The target is an HPF/RaiA family ribosome-associated protein from Betaproteobacteria.

Target sequence: MQILFKSRHPDAALMREAVERRVRFALRRLKALVPRADVQLADVNGPRGGLDKRCQIELRTDGAGSVVVSSAAKDWRTALDEALARAARHVLRTMRRATPARRPRRNPPALEA

Starting nanobody, numbered sequentially along the chain: EVQLQASGGGLVQPGGSLRLSCAASGITDDIGYLSWYRQAPGKQREVVATIFAGVPLYYQDSVEGRFTISRDMAKNTVYLQMNSLKPEDTAVYFCNAITYDDDGVEYWGQGTQVTVSS

Structure prediction before any mutation:
Amino acid sequence: MQILFKSRHPDAALMREAVERRVRFALRRLKALVPRADVQLADVNGPRGGLDKRCQIELRTDGAGSVVVSSAAKDWRTALDEALARAARHVLRTMRRATPARRPRRNPPALEA
Amino acid sequence: EVQLQASGGGLVQPGGSLRLSCAASGITDDIGYLSWYRQAPGKQREVVATIFAGVPLYYQDSVEGRFTISRDMAKNTVYLQMNSLKPEDTAVYFCNAITYDDDGVEYWGQGTQVTVSS
Repeated sequence: MQILFKSRHPDAALMREAVERRVRFALRRLKALVPRADVQLADVNGPRGGLDKRCQIELRTDGAGSVVVSSAAKDWRTALDEALARAARHVLRTMRRATPARRPRRNPPALEA
Repeated sequence: EVQLQASGGGLVQPGGSLRLSCAASGITDDIGYLSWYRQAPGKQREVVATIFAGVPLYYQDSVEGRFTISRDMAKNTVYLQMNSLKPEDTAVYFCNAITYDDDGVEYWGQGTQVTVSS
């Protein structure tokens, strides 16, 4: 799985390893379905006037196009994890619709260790 | 070091409901994935539902629409609400946690028996 991390934050280089580790963990059961993940983190103004972290994730799939989601939270870890979870759910739902006749006992592959 | 304690199993009539609970203790900040598995007599253990970051990721086809996985982040407890229970849901149910550690270390709880019969 390729992971592209983009951020305008001054500490982007310091954050890269931690971001990639969380992406690889969250998508570990989807790696056969998702060859590439693009992650963007940004600071934004929150609804209460404070700064929030926004994470946008694009998951590229083999032949099913892309899934794009965005989440915001007070810290980057929470924003990242919520975006990853929503993106993973969308991929899993899309793959199940593409193969409705299949009933895996331990599948999809992304949910099996 | 994560310990999982599953509870809430029992005997119920078809069409009935049960709520399973799995309390996590120890170093729980590293928990990423939480799942329910089940094993019927003479069958292999199979995944029923999985949750990550409070988002349900997966339901087995046979339980989708009837079972709901959820997590209380404050209590570090995962639940499986089982509605419209059928005899084929009879099994020992296990909870499973995968941590953020290298390659995701797996932890298993002791099973809780669910029996659906008239």

All structures and outcomes described here are computed predictions, and none has been verified by measurement.

The first step is G32F + P56L. Binder G32, in CDR1, only grazes target F25, and binder P56, in CDR2, only grazes target R89. When the pair is introduced, predicted binding is essentially unchanged. F32 still makes little contact, while L56 rests against R89. Nearby, binder I31 gains contact with target F25 and D81, but binder Y33 loses its packing on target A26. Gains and losses appear to cancel, and the starting design is kept.

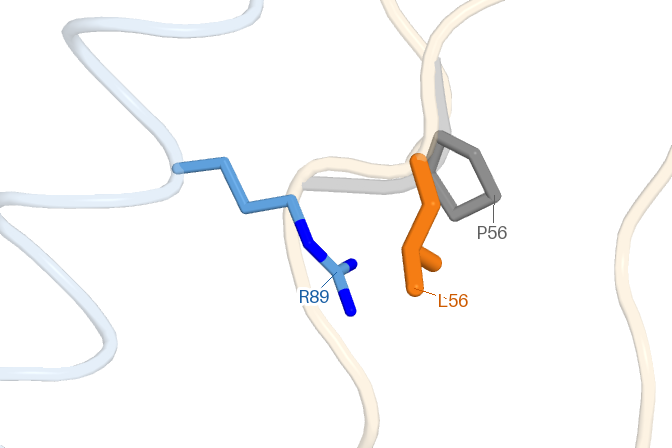
P56L beside target R89, with the old side chain in gray, the new one in orange and target residues in blue. Each close-up shows one of several predicted models, with close polar atoms joined by dashes; the description keeps to bonds found in a majority of the models.

The next step is Y33K + Y58F + D102E + G104A. Y33 lies against target F25 and A26 and hydrogen-bonds to the A26 backbone. In CDR2, Y58 touches target N107 and P108 and bonds to the N107 backbone. In CDR3, D102 has no lasting contact and G104 brushes target F25 and R28. All told, the variant is predicted to bind more weakly, and it is set aside. It has no reliable placement on the target. A lysine may be unwelcome near target R28 and R29, though any of the changes could be responsible.

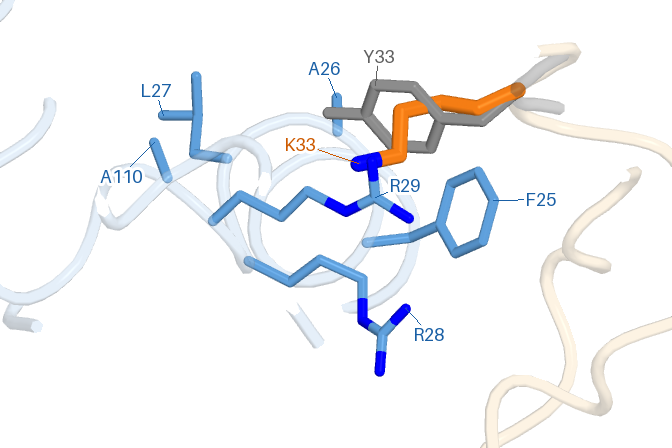
Y33K laid onto the earlier design's pose, with target F25, A26, R28 and R29.

I98N + Y100N alters CDR3, where both old side chains pack against target F25. Y100 also lies along target R22 and hydrogen-bonds to target D81 and, through its backbone, to R21. Owing to these changes, the modelled complex weakens. No dependable arrangement emerges, probably because small polar asparagines cover F25 poorly. Neither change is kept.

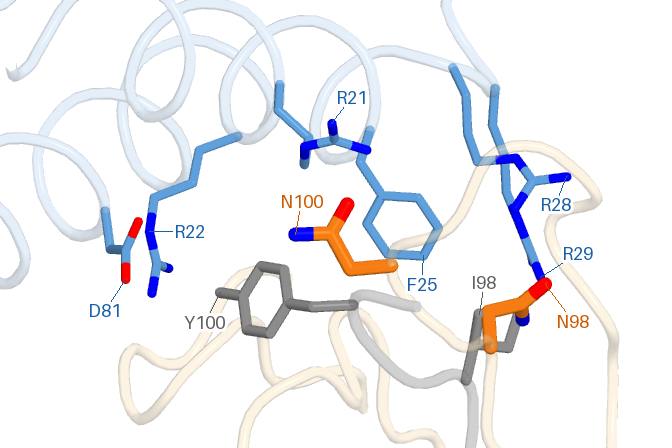
Y100N and I98N near target R21, R22, F25 and D81.

L57I changes a CDR2 leucine that sits against A85 and R89 on a target helix. The variant looks, in prediction, like a worse binder than the best design so far, and it is dropped. Its position on the target becomes uncertain. Isoleucine is similarly hydrophobic but branches closer to the backbone, a shape that may fit poorly in the present arrangement.

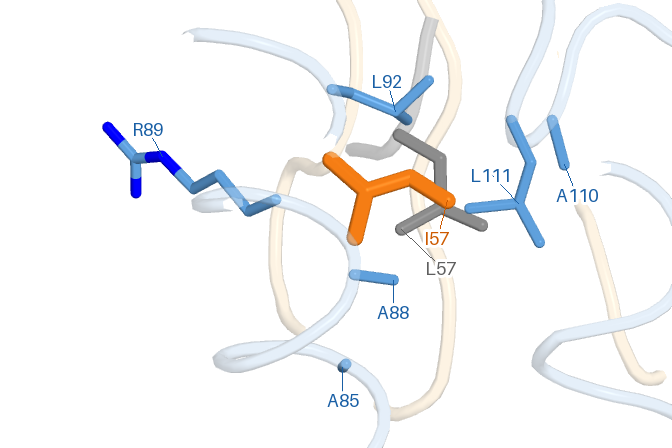
L57I with target A85, A88, R89 and L92.

D103W replaces a CDR3 aspartate whose backbone hydrogen-bonds to target R28. Its predicted effect on binding is detrimental, so aspartate stays. The variant finds no well-defined pose. Tryptophan could in principle make the same backbone bond, so the cause may be added bulk or the loss of negative charge near an arginine-rich surface.

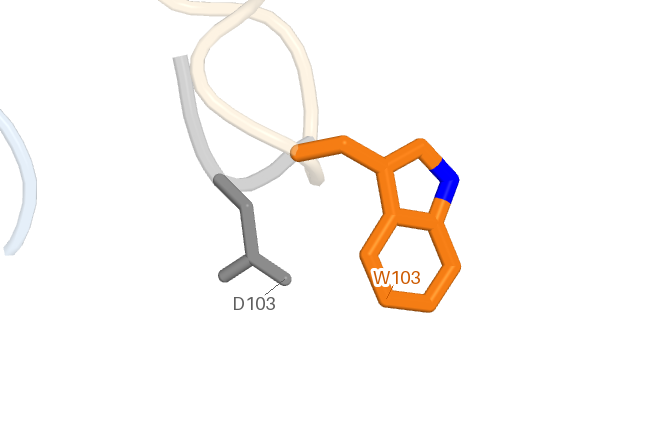
D103W laid onto the earlier design's pose, with no target residue close enough to be drawn.

L57T returns to the leucine on target A85 and R89. When it is introduced into the best design so far, predicted binding is weakened, and the binder cannot be placed with confidence. Threonine shares isoleucine's early branch and offers less nonpolar surface, either of which might matter here. Leucine is retained.

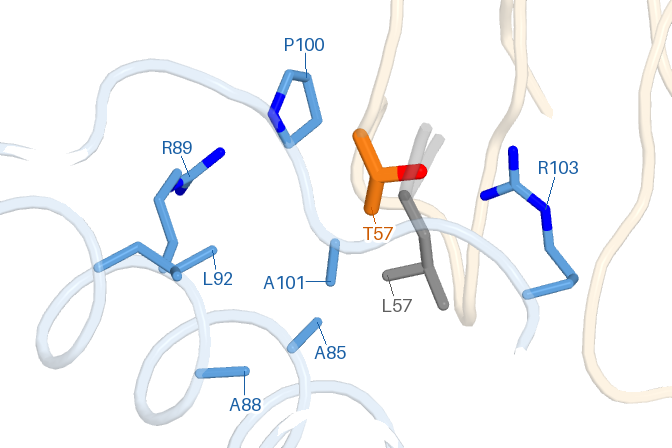
L57T with target A85, A88, R89 and L92.

D103Y again replaces the aspartate whose backbone meets target R28. All told, this variant is expected to bind more weakly, and it is discarded. As with tryptophan, no clear pose results, suggesting that a small acidic residue suits this position better than an aromatic one.

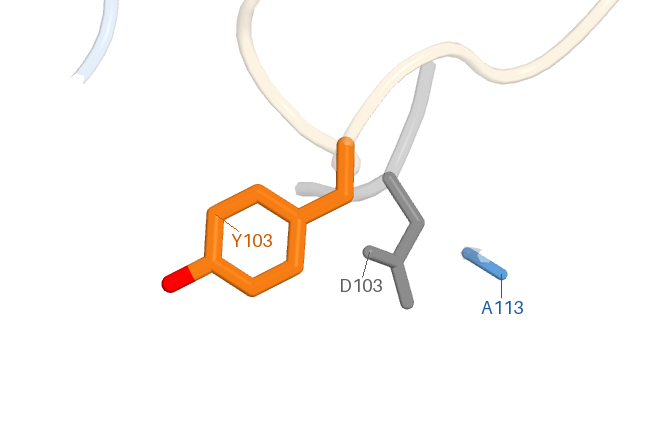
D103Y near target A113.

S35L + D103L pairs another replacement of that aspartate with a change at CDR1 S35, which has no persistent target contact. Owing to the pair, the computed complex weakens and its geometry is left unresolved. Neither change is adopted. Every replacement of D103 has removed its charge, a plausible common cause, although L35 may contribute here.

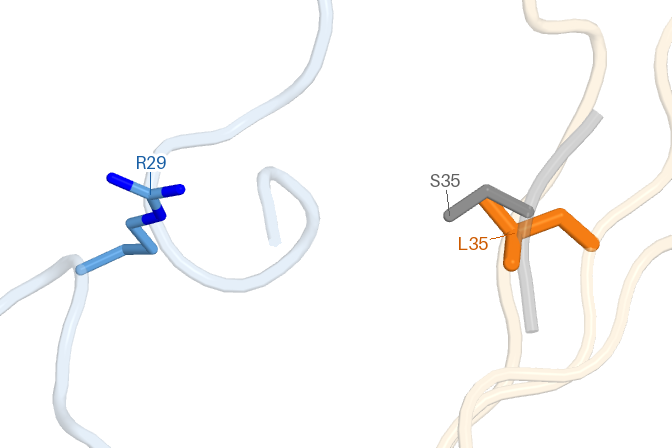
S35L near target R29.

In A53H + I98W + Y100K + G104M, the first change affects a CDR2 alanine resting on target D81. The others affect CDR3 residues around target F25, including the tyrosine that bonds to D81. The variant looks like a worse binder in the model and is not pursued. It lacks a trustworthy pose. Larger side chains may crowd the site, and K100 would bring positive charge toward target R22, but these effects cannot be separated.

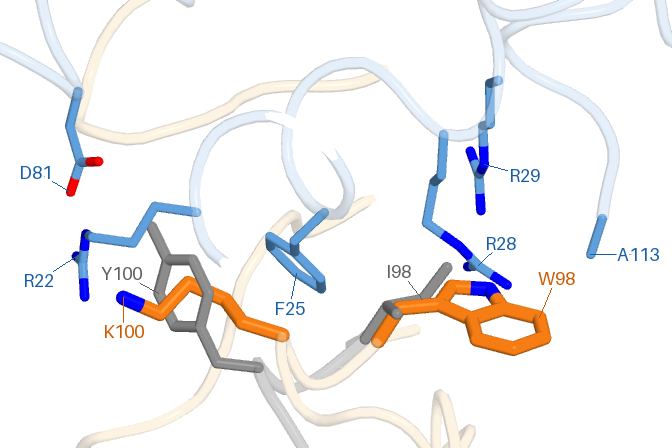
I98W and Y100K laid onto the earlier design's pose, with target R22, F25, R28, R29 and D81.

Y58N replaces the tyrosine that meets N107 and P108 in the target's tail. Its predicted effect on binding is neutral, and the best design so far stands. The binder shifts, leaving N58 in only glancing contact with target L92. The tyrosine's contacts with the tail therefore seem dispensable.

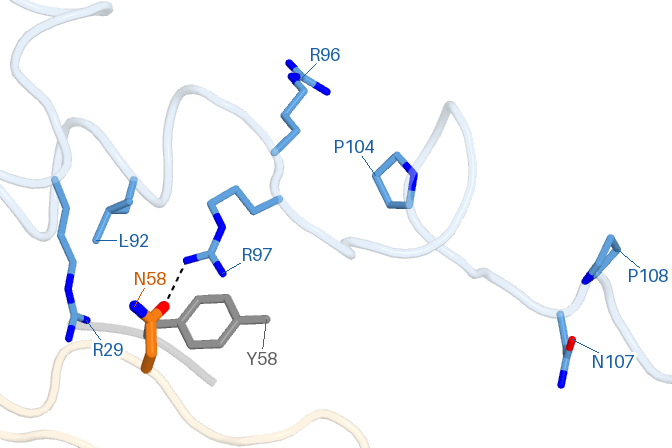
Y58N with target L92, R96, N107 and P108.

F52Y adds a hydroxyl to the CDR2 ring that packs against target F25, A26 and A85. When it is introduced, predicted binding is improved, and the variant becomes the best design so far. The pose adjusts, and Y52 keeps those contacts while also touching and hydrogen-bonding to target D81. Tyrosine probably suits the site because its ring covers the nonpolar patch and its hydroxyl reaches the carboxylate at the edge.

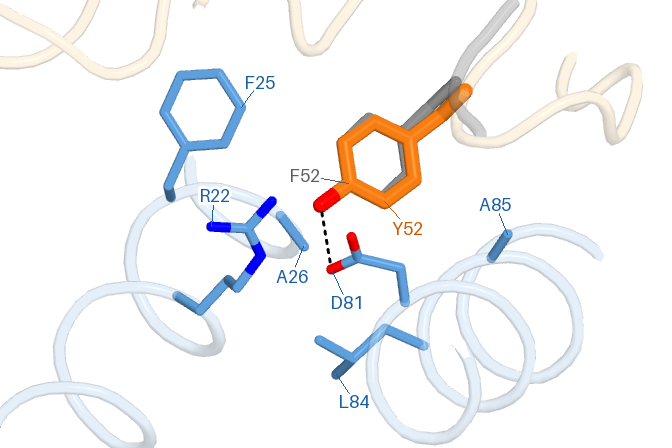
F52Y with target F25, A26, D81 and A85.

Y33F + V55I is made on this new background. Y33 packs on target F25 and A26 and bonds to the A26 backbone, while V55, in CDR2, touches target A85 and R89. All told, the variant is predicted to bind more strongly, and both changes are carried forward. The binder moves again. F33 keeps the packing without the hydrogen bond, and I55 lies against target E82 and A85. The ring thus seems to matter more than the hydroxyl at position 33, and the larger isoleucine may fit the helix better, though neither change is tested alone.

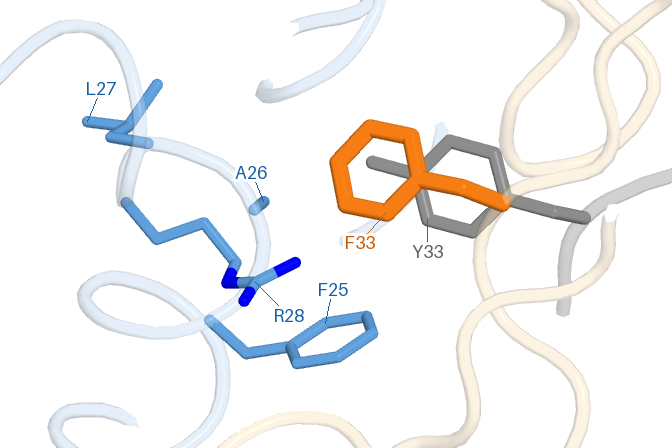
Y33F with target F25, A26, L27 and R28.

I55Q + Y100F changes the isoleucine on target E82 and A85 and the tyrosine that now packs on target R22 and F25 and hydrogen-bonds to R22. Owing to these changes, the modelled complex weakens, and both are dropped. In a shifted pose, the new residues keep the same packing partners, and binder L57 even gains contact with target A88, R89 and L92. However, F100 makes no bond to R22, and Q55 places a polar group near A85. Either could account for the decline.

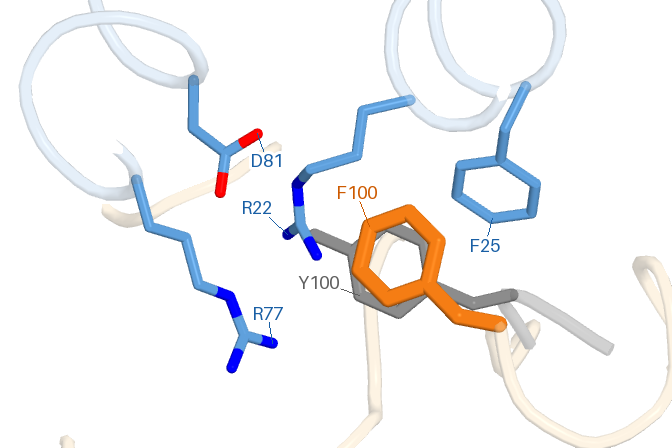
Y100F with target R22, F25 and D81.

L57I is now tried in the design carrying Y52, F33 and I55, where the leucine packs only on target A85. The variant looks, in prediction, like a better binder than the best design so far, and takes its place. With a shift in pose, I57 reaches both A85 and R89. The same change was unfavorable in the starting design, so the intervening changes have probably repositioned CDR2 in a way that suits isoleucine's shape.

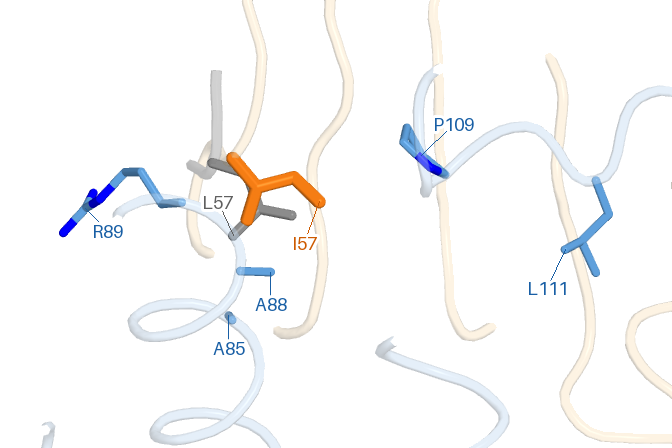
L57I with target A85, A88 and R89.

The following step is F33Q + I55L + T99V + Y100L. F33 covers target F25 and A26, I55 meets E82 and A85, and CDR3 T99 skims F25. Y100 lies on target R22 and F25, here bonding to D81. The predicted effect on binding is strongly detrimental, and none of the changes is kept. No reliable pose remains. Removing both aromatic rings from around F25 is a likely cause, though the other changes may contribute.

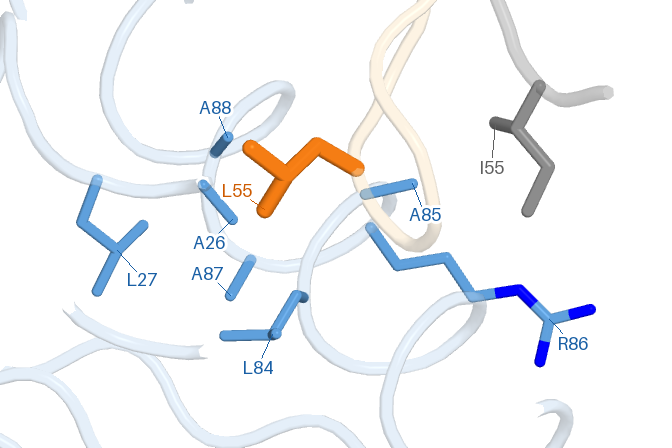
I55L laid onto the earlier design's pose, with target L84, A85 and R86.

In S35Y + I98E + D101S + D102G, only I98 starts with steady contacts, packing on target F25 and A110. When the set is introduced, predicted binding is improved, and all of it passes into the best design so far. The pose changes, E98 forms salt bridges with target R28 and R29, and Y35 hydrogen-bonds to R29. S101 and G102, in CDR3, make no lasting contact, and binder E64 loses a salt bridge to target R93. Giving the arginine loop acidic and polar partners is the likeliest benefit, but no single change can be credited.

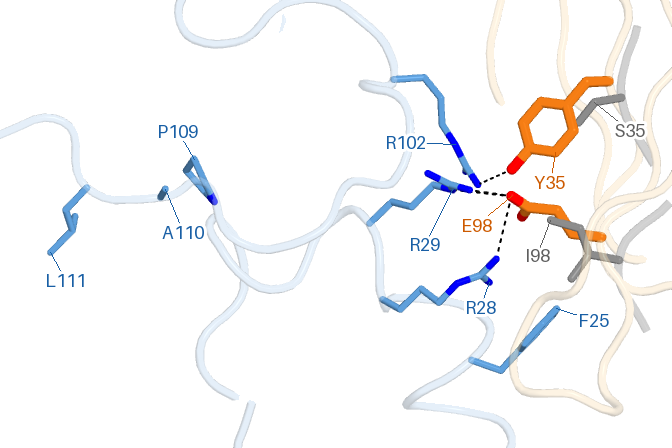
I98E and S35Y with target F25, R28 and R29.

A53Y + I57E changes the alanine against target D81 and the isoleucine against target A85 and R89. All told, the variant is predicted to bind far more weakly, and it is abandoned. Y53 touches target D81 and E82, while E57 leaves its former site to pair with target R29 and touch L92. In the altered pose, binder Y52 loses its packing on D81, and binder I55 trades E82 for R89. The new salt bridge apparently cannot make up for disturbing the fit of CDR2 against the helix.

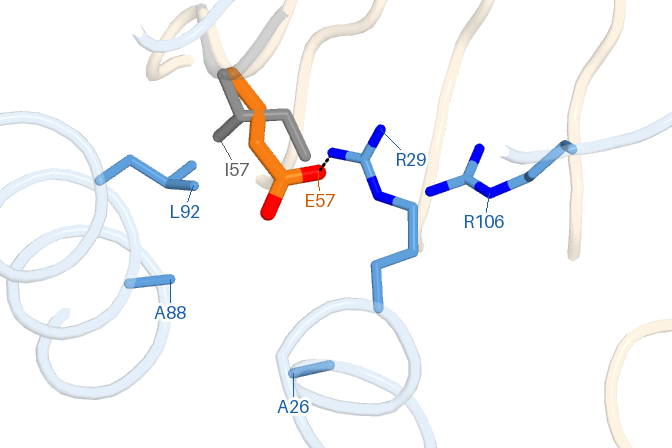
I57E, with the old binder laid onto the new pose, near target R29, A88 and L92.

T50Y + Y100L combines a change at CDR2 T50, which now has no steady target contact, with replacement of the tyrosine that packs on target R22 and F25 and bonds to R22. Owing to the pair, the computed complex weakens, so neither is kept. Y50 just reaches target L92, and L100 preserves the packing but loses the hydrogen bond. This fits a preference for tyrosine at position 100, although that residue is never changed alone.

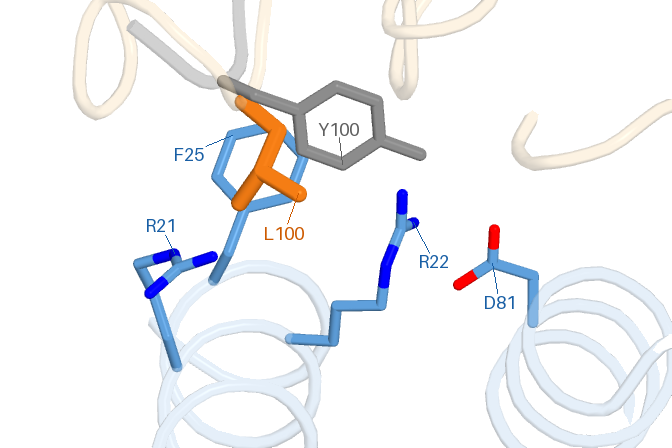
Y100L with target R21, R22, F25 and D81.

The best design overall carries Y33F + S35Y + F52Y + V55I + L57I + I98E + D101S + D102G. It has a confidently modelled interface and is predicted to bind far better than the starting nanobody.

Final sequence: EVQLQASGGGLVQPGGSLRLSCAASGITDDIGFLYWYRQAPGKQREVVATIYAGIPIYYQDSVEGRFTISRDMAKNTVYLQMNSLKPEDTAVYFCNAETYSGDGVEYWGQGTQVTVSS

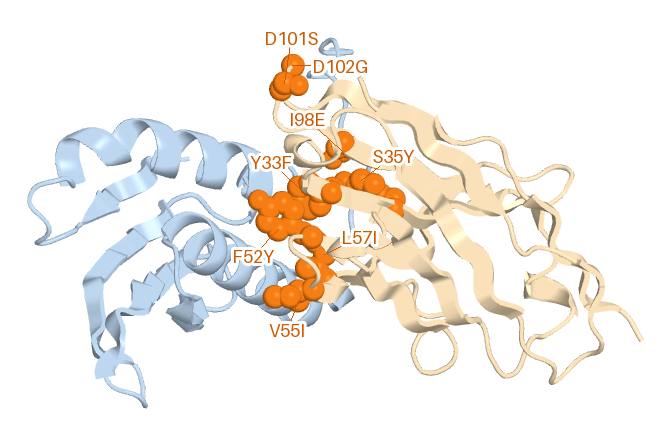
The whole final complex, with the target in pale blue, the binder in pale orange and side chains that differ from the start as orange spheres.

The predictions favor a binder that covers the target's helical patch at F25, A26 and A85 and supplies polar partners around it. Binder positions 33, 52 and 100 suit aromatic rings. Phenylalanine suffices at 33, while tyrosine at 52 and 100 adds hydrogen bonds to target D81 and R22. Small A53 rests on target D81, and isoleucines at 55 and 57 follow the helix along E82, A85 and R89, with I57 favored only after the surrounding changes. At the edges, binder E98, E106 and Y35 engage the target's R28–R29 loop, and framework D61 and E64 pair with target R96.

The predictions disfavor aromatic replacements for binder D103 and combinations that strip the rings from positions 33 and 100, enlarge A53, or put polar side chains at 55 or 57. Acidic residues appear most useful where they reach the target's arginines while leaving the central packing intact.